# Designing a minibinder against an Amborella dioxygenase

The target is an isopenicillin N synthase-like Fe(2+) 2OG dioxygenase domain-containing protein from Amborella trichopoda.

Target sequence: MVLGKGWHADISALTLLAQIQPSGLEIRGQDNEWIKAKSIPHSFTIQIGDLMEGYTNGLYKSVENRVVVSGKKEMYSVALAFVSAIEATVQPLPDLVNEQNPAKYEPFNYGNFYRVRRLSNCVKLASENDIVTIHTFKKPTTPAPTAAATVAA

Starting 90-residue binder: GFRTVVEFPKYNADGDIDAEAELVRDGDDDDGDKDDDMKLSDELKKLLEKAAKYLEKAGESPFSDEAEEDFYEAADLFAEAVDLFSKENN

Predicted starting complex, target first:
């Protein structure tokens, strides 16, 4: 088994992905464990990416994935990715924002986000912290005044 | 605006994604030397294009019953495309 450094969060909102060779696809779970995707013939995975997290105000979280190669040469996949137009502003959808669930992400331009992410892939990263992801646009967590906090004060 | 893109991610022996090998669906006539290792029949391309159109349509009215129906149609077409791709490349 060969572990590559090819992990990433998908840029898209949603990606349908099929592996052509025996799958080495792994998905990172919420506990940071890598989970092997079952290799089911004639099947595909549905993966949530950074745009979905941004548009849904974090209701659906972007999932990291990687491909582990078992000593074989190159592997090919087929993907159908749902993304934004280059000029789009990505921000939480209005219907998902209210007083109890305020916007958690700063607005950003999709074309610029895509361009910066692709540049990071091309030049090989000096560190993983140099990758621009949806978390780059997450608003700082400010302790929200709660009913309990307000009463205690 | 939303778009749907057909991509062919390529993973090298180390498992890294080769960003130069990925293709973005653009409808452009890049009939160059891309995909020499894979068979992309006209039937397969049409299936993928149709799936992409349904996925785009689903995104026009997200969270509606129509979007759910359009998403399932996109998924069914993609599944058919995957089966065809596997047959053509086995």
């Amino acid at each position: 088994m060969v572990l590559g450094k090819g992990w990433h969060a998908d840029i898209s909102a949603l990606t349908l992905l099929a592996q052509i060779q025996p799958s080495g696809l792994e998905i990172r779970g919420q506990d940071n464990e890598w989970i092997k995707a079952k290799s089911i013939p004639h099947s595909f995975t549905i993966q949530i990416g950074d745009l979905m997290e941004g548009y849904t105000n974090g209701l659906y979280k972007s999932v990291e994935n990687r491909v582990v190669v078992s000593g074989k040469k190159e592997m090919y996949s087929v993907a159908l990715a749902f993304v934004s137009a280059i000029e789009a502003t990505v921000q939480p959808l209005p219907d998902l924002v209210n007083e109890q669930n305020p916007a958690k992400y700063e607005p950003f331009n999709y074309g610029n986000f895509y361009r910066v992410r692709r540049l990071s892939n091309c030049v090989k990263l000096a560190s993983e912290n140099d990758i621009v992801t949806i978390h780059t646009f997450k608003k700082p967590t400010t302790p929200a005044p709660t009913a309990a906090a307000t009463v205690a004060a | 605006g939303f778009r749907t893109v057909v991509e062919f991610p390529k993973y090298n022996a180390d498992g890294d994604i080769d960003a130069e090998a990925e293709l973005v669906r653009d409808g452009d006539d890049d009939d160059g030397d891309k995909d020499d290792d894979m068979k992309l029949s006209d039937e397969l391309k049409k299936l993928l294009e149709k799936a992409a159109k349904y996925l785009e349509k689903a995104g026009e009215s997200p969270f509606s019953d129509e979007a759910e129906e359009d998403f399932y149609e996109a998924a069914d077409l993609f599944a058919e495309a995957v089966d065809l791709f596997s047959k053509e490349n086995n």

The binder's first strand pairs with target residues Met75 to Ala85 through backbone hydrogen bonds. Its two helices cover a largely hydrophobic surface that includes target Leu14, Leu16, Ala18, Ile20, Phe44, Val78, Leu80 and Phe82.

All structures and binding effects here are model predictions, and experiments might show otherwise. Each round makes substitutions in the reference, the best binder so far.

## Round 1: Pro9Trp

Pro9Trp is predicted to improve binding. Proline, in the first strand, hydrogen-bonds to the backbone of target Ser77 and rests against Ser77 and Ala79. Tryptophan keeps these contacts and also reaches target Lys5. Its broad ring covers more surface, and unlike proline it has a backbone NH suited to a sheet; either could explain the gain. This design becomes the reference.

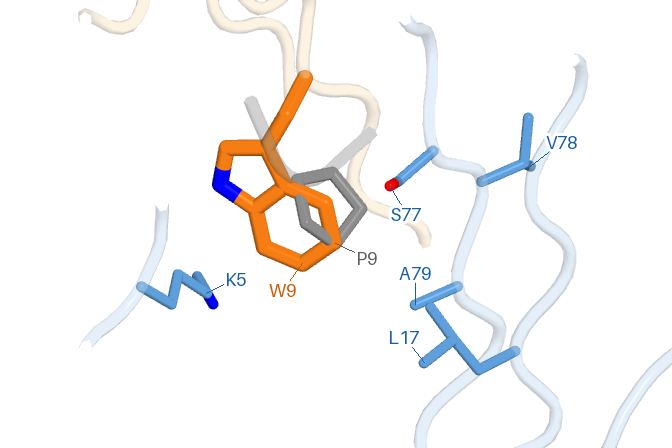
Pro9Trp near target Lys5, Ser77 and Ala79, with the old side chain gray, the new one orange and target residues blue. The close-ups each come from a single predicted structure, whose polar contacts are dashed; the discussion ignores those that don't recur across predictions.

## Round 2: Lys10Arg and Arg25Phe

With Lys10Arg and Arg25Phe, predicted affinity is higher. Like lysine, arginine at first-strand position 10 lies against target Glu74 and Tyr76 and forms a salt bridge with Glu74. Position 25, in the second strand, has no lasting target contact before or after. These contacts do not explain the gain or divide the credit. Both substitutions are carried forward.

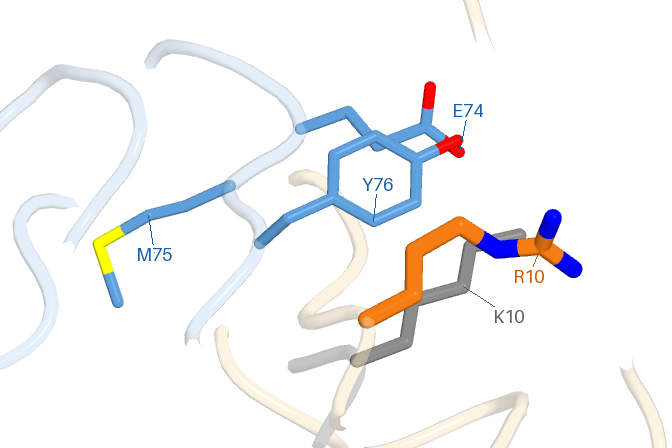
Lys10Arg beside target Glu74, Met75 and Tyr76.

## Round 3: Val5Ile

Val5Ile leaves predicted affinity essentially unchanged. Both residues pair with the backbone of target Ala81, and the longer isoleucine also touches target His8 and Val83. The extra contact brings no evident benefit, so valine stays.

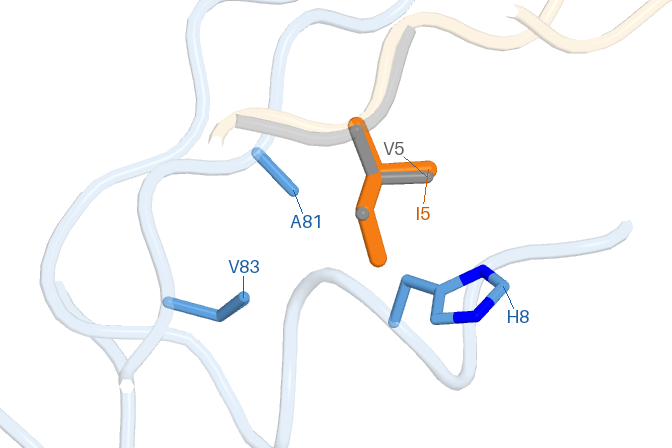
Val5Ile with target His8, Ala81 and Val83.

## Round 4: Phe78Met and Phe85Tyr

Together, Phe78Met and Phe85Tyr score far below the reference. In the second helix, Phe78 nestles among target Leu16, Ala18, Phe44, Val78 and Leu80, while Phe85 meets target Ile20, Tyr76 and Val78. The variant cannot be placed reliably on the target, so its contacts are unknown. Losing a rigid ring or adding a hydroxyl could each upset this hydrophobic packing. Both phenylalanines stay.

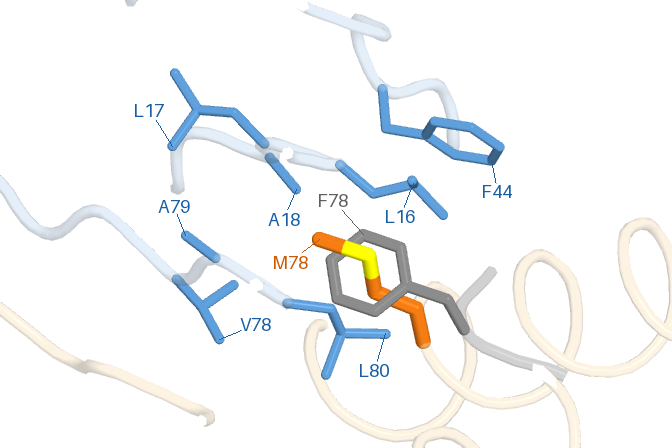
Phe78Met among target Leu16, Ala18, Phe44, Val78 and Leu80.

## Round 5: Gly1Ile, Arg3Val, Gly59Met and Ala75Val

Gly1Ile, Arg3Val, Gly59Met and Ala75Val are predicted to impair binding severely. Positions 1 and 3 keep their backbone bonds to target Ala85 and Val83. In the helices, Met59 packs against target Phe82, which glycine only grazed, and Val75 meets target Phe44 as alanine did. Binder Arg10 loses its salt bridge, but the contacts offer little explanation for so large a drop. The set is discarded.

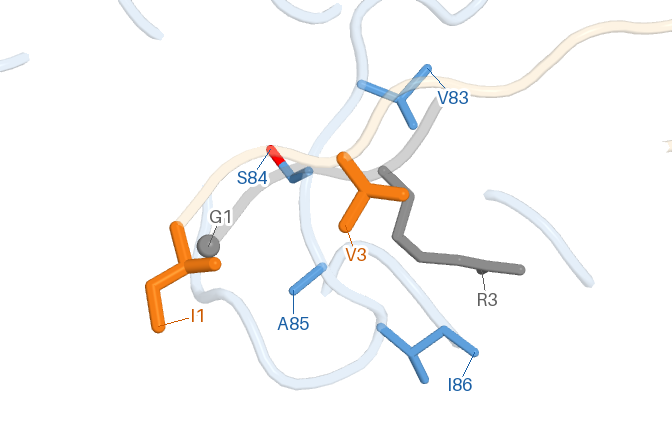
Arg3Val and Gly1Ile beside target Val83, Ser84, Ala85 and Ile86.

## Round 6: Phe63Met

Phe63Met scores level with the reference. This loop phenylalanine rests on target Leu93 and Leu96, whereas methionine only brushes Leu96. The contact apparently contributes little, and the reference stands.

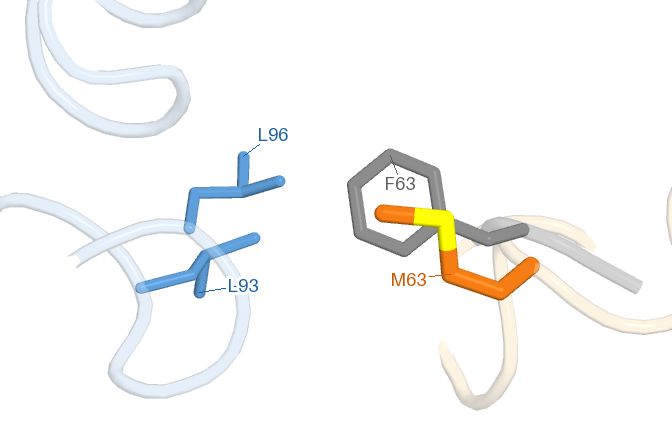
Phe63Met near target Leu93 and Leu96.

## Round 7: Val6Leu and Asn89Asp

Predicted affinity is much lower with Val6Leu and Asn89Asp. In the first strand, Leu6 contacts target Leu80 just as valine does. At the end of the second helix, Asn89 packs against and hydrogen-bonds to target Tyr76, which aspartate hardly reaches. The new negative charge or leucine's different shape might be responsible. Neither substitution is kept.

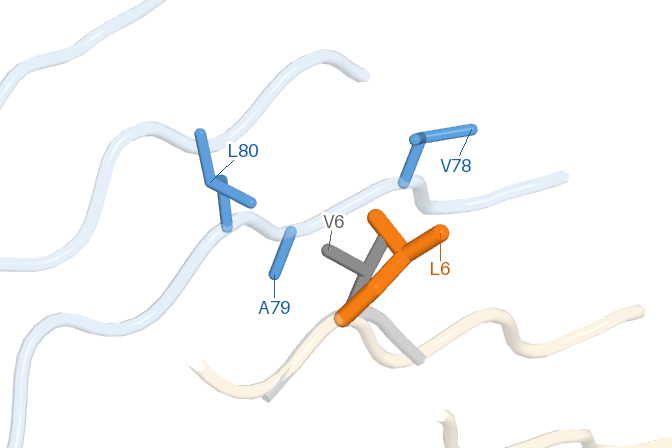
Val6Leu beside target Val78, Ala79 and Leu80.

## Round 8: Val6Ala

Val6Ala makes no appreciable difference to predicted binding. Alanine gives up valine's packing on target Leu80 and only skims Ala79 and Leu80, suggesting that position 6 needs little bulk. The reference is unchanged.

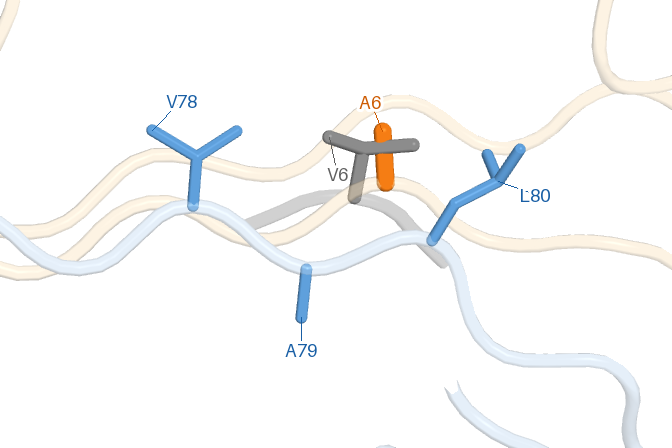
Val6Ala beside target Val78, Ala79 and Leu80.

## Round 9: Arg10Asn

Arg10Asn is predicted to impair binding. Asparagine still touches target Tyr76 but loses arginine's packing and salt bridge with target Glu74. Lysine also reached that glutamate, so a long, positive side chain seems to suit this position. Arginine stays.

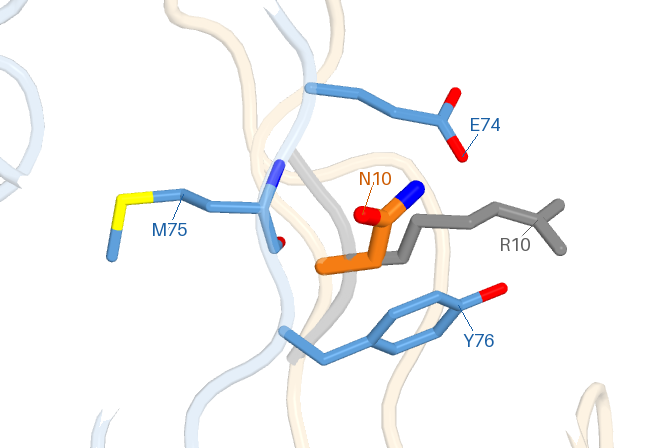
Arg10Asn beside target Glu74, Met75 and Tyr76.

## Round 10: Val5Ile and Val6Ala

Combined, Val5Ile and Val6Ala score about the same as the reference. Ile5 keeps the backbone bond to target Ala81 and adds contact with Val83, while Ala6 draws back from target Leu80. The substitutions are as neutral together as apart, and the pair is not adopted.

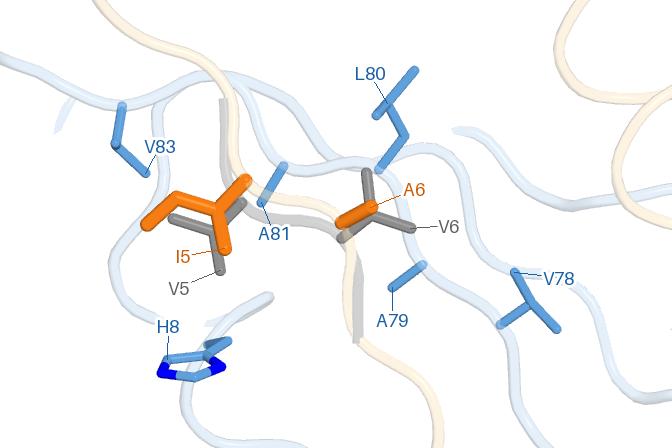
Val5Ile and Val6Ala with target His8, Leu80, Ala81 and Val83.

## Round 11: Val5Ala, Glu7Thr, Met38Tyr and Ala79Leu

Val5Ala, Glu7Thr, Met38Tyr and Ala79Leu give a lower predicted affinity. Strand positions 5 and 7 keep their backbone pairing, but Thr7 lacks glutamate's hydrogen bond to target His8, and binder Arg10 loses its salt bridge. Loop residue 38 stays against target Tyr76. In the second helix, Leu79 extends alanine's contact with target Phe44 to His42 and Ser43. The lost polar contacts may outweigh that packing, though no substitution is isolated. The reference stands.

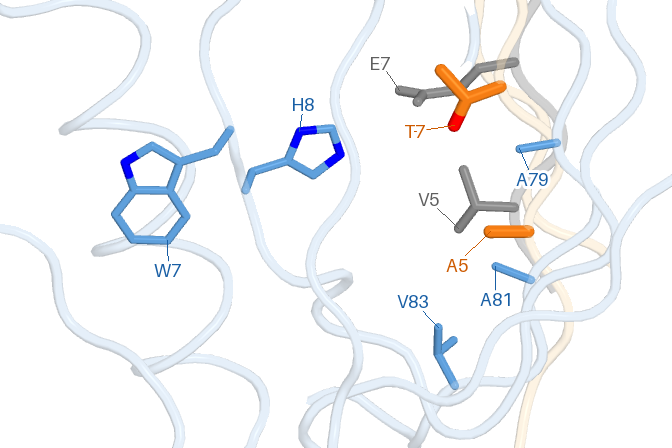
Glu7Thr and Val5Ala near target Trp7, His8, Ala79 and Ala81.

## Round 12: Val6Ala, Gly59Leu, Ala75Gly and Ala79Leu

The design with Val6Ala, Gly59Leu, Ala75Gly and Ala79Leu scores above the reference. Leu59 bridges target Leu14 and Phe82, where glycine made almost no contact, and binder Glu56 and Glu60 now meet Phe82 as binder Leu55 leaves it. Leu79 again spreads across target His42, Ser43 and Phe44. Gly75 and Ala6 retreat from target Phe44 and Leu80, respectively.

Since Val6Ala was neutral alone, the helix changes are the likelier source of the gain, perhaps through fuller hydrophobic coverage. Their separate roles are unresolved: Leu79 and a larger residue at 59 have each appeared in losing sets. All four substitutions enter the reference.

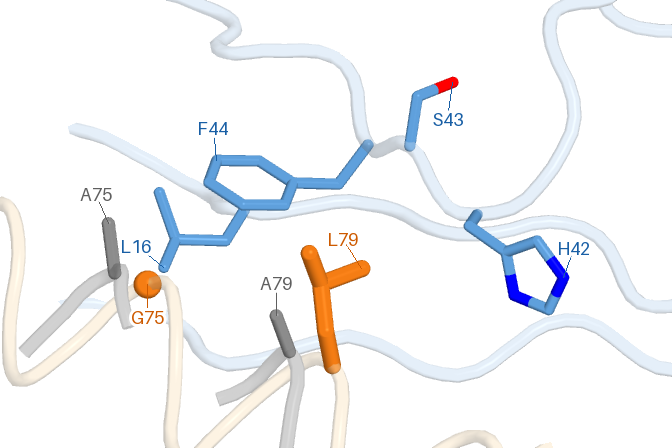
Ala79Leu and Ala75Gly facing target Leu16, His42, Ser43 and Phe44.

## Round 13: Ala51Val and Phe78Tyr

Ala51Val with Phe78Tyr is predicted to impair binding. In the first helix, Val51 packs against target Leu80, which alanine scarcely reached, while binder Leu55 loses that contact. Tyr78 retains much of phenylalanine's packing and adds hydrogen bonds to the backbone of target Leu16, Ala18 and Val78. These may not repay the cost of burying a hydroxyl, or valine may crowd its neighbours. Neither is kept.

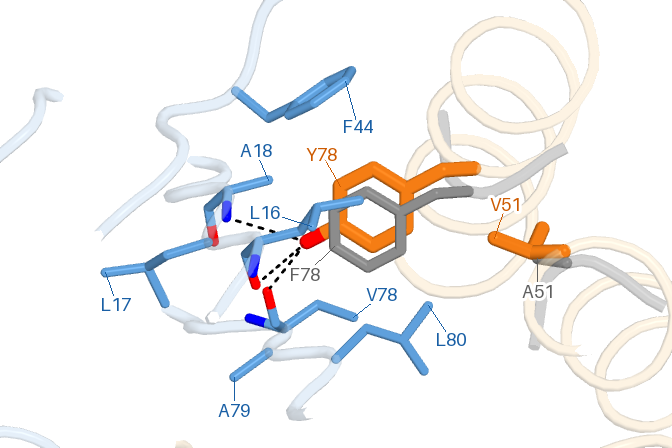
Phe78Tyr and Ala51Val among target Leu16, Ala18, Phe44, Val78 and Leu80.

## Round 14: Gly75Trp and Phe78Trp

Predicted affinity is lower with Gly75Trp and Phe78Trp. Trp75 presses against target Phe44, which glycine only brushed, but Trp78 lacks phenylalanine's contact with target Ala18. Binder Leu79 and Val82 also lose contacts, so two large rings a helical turn apart may keep the helix from seating closely. The pair is discarded.

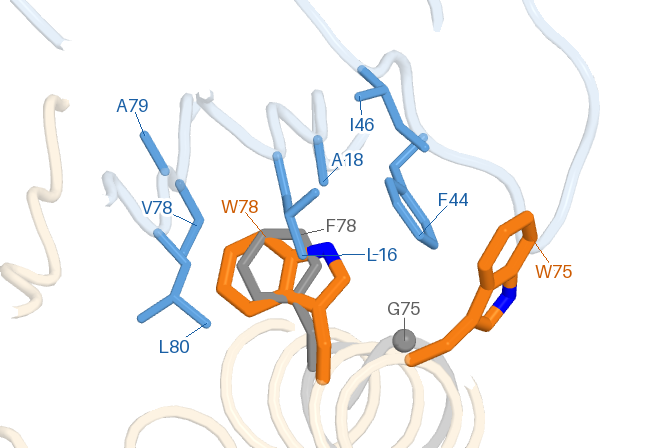
Phe78Trp and Gly75Trp near target Leu16, Ala18, Phe44 and Leu80.

## Round 15: Glu7Tyr

Glu7Tyr scores on a par with the reference. Glutamate touches target Trp7 and His8 and hydrogen-bonds to the backbone of His8 and Ala9. Tyrosine instead packs against target His8 and Ala81 and hydrogen-bonds to His8. Both pair with target Ala79, and the exchange appears even, so glutamate stays.

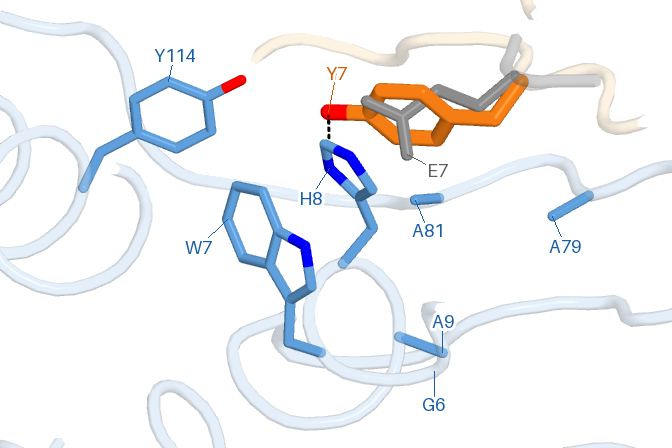
Glu7Tyr with target Trp7, His8, Ala9, Ala79 and Ala81.

## The resulting design

The best design comes from round 12 and carries Val6Ala, Pro9Trp, Lys10Arg, Arg25Phe, Gly59Leu, Ala75Gly and Ala79Leu. Its predicted affinity is far higher than the starting binder's, and its interface is modelled with confidence.

Final sequence: GFRTVAEFWRYNADGDIDAEAELVFDGDDDDGDKDDDMKLSDELKKLLEKAAKYLEKALESPFSDEAEEDFYEAGDLFLEAVDLFSKENN

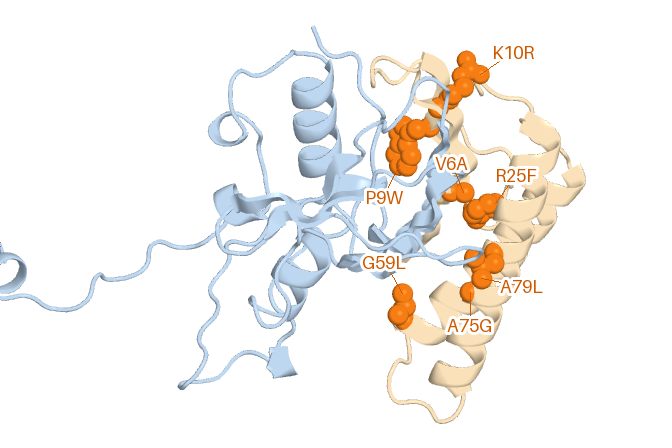
The final complex, with the target pale blue, the binder pale orange and side chains that differ from the start as orange spheres.

## What this target wants

The predictions favor a binder strand paired along target Met75 to Ala85. On it, they favor tryptophan at position 9 and a long, positive residue at 10 near target Glu74, although the final model shows packing there without the salt bridge. Position 7 accepts glutamate or tyrosine, both able to hydrogen-bond to target His8. Position 5 accepts valine or isoleucine, and 6 can be small.

On the helices, the favored design has Phe78 in the hydrophobic patch around target Leu16, Ala18 and Phe44, and Phe85 against target Ile20, Tyr76 and Val78. Binder Leu59 covers target Leu14 and Phe82, while Leu79 and a small residue at 75 face target Phe44. These three were adopted only as part of a set.

The predictions discourage a short, neutral residue at binder position 10. They also disfavor every design that replaced Phe78 or enlarged position 75, as well as Val6Leu with Asn89Asp, though all of these involved several substitutions. Added contacts alone do not ensure better predicted binding.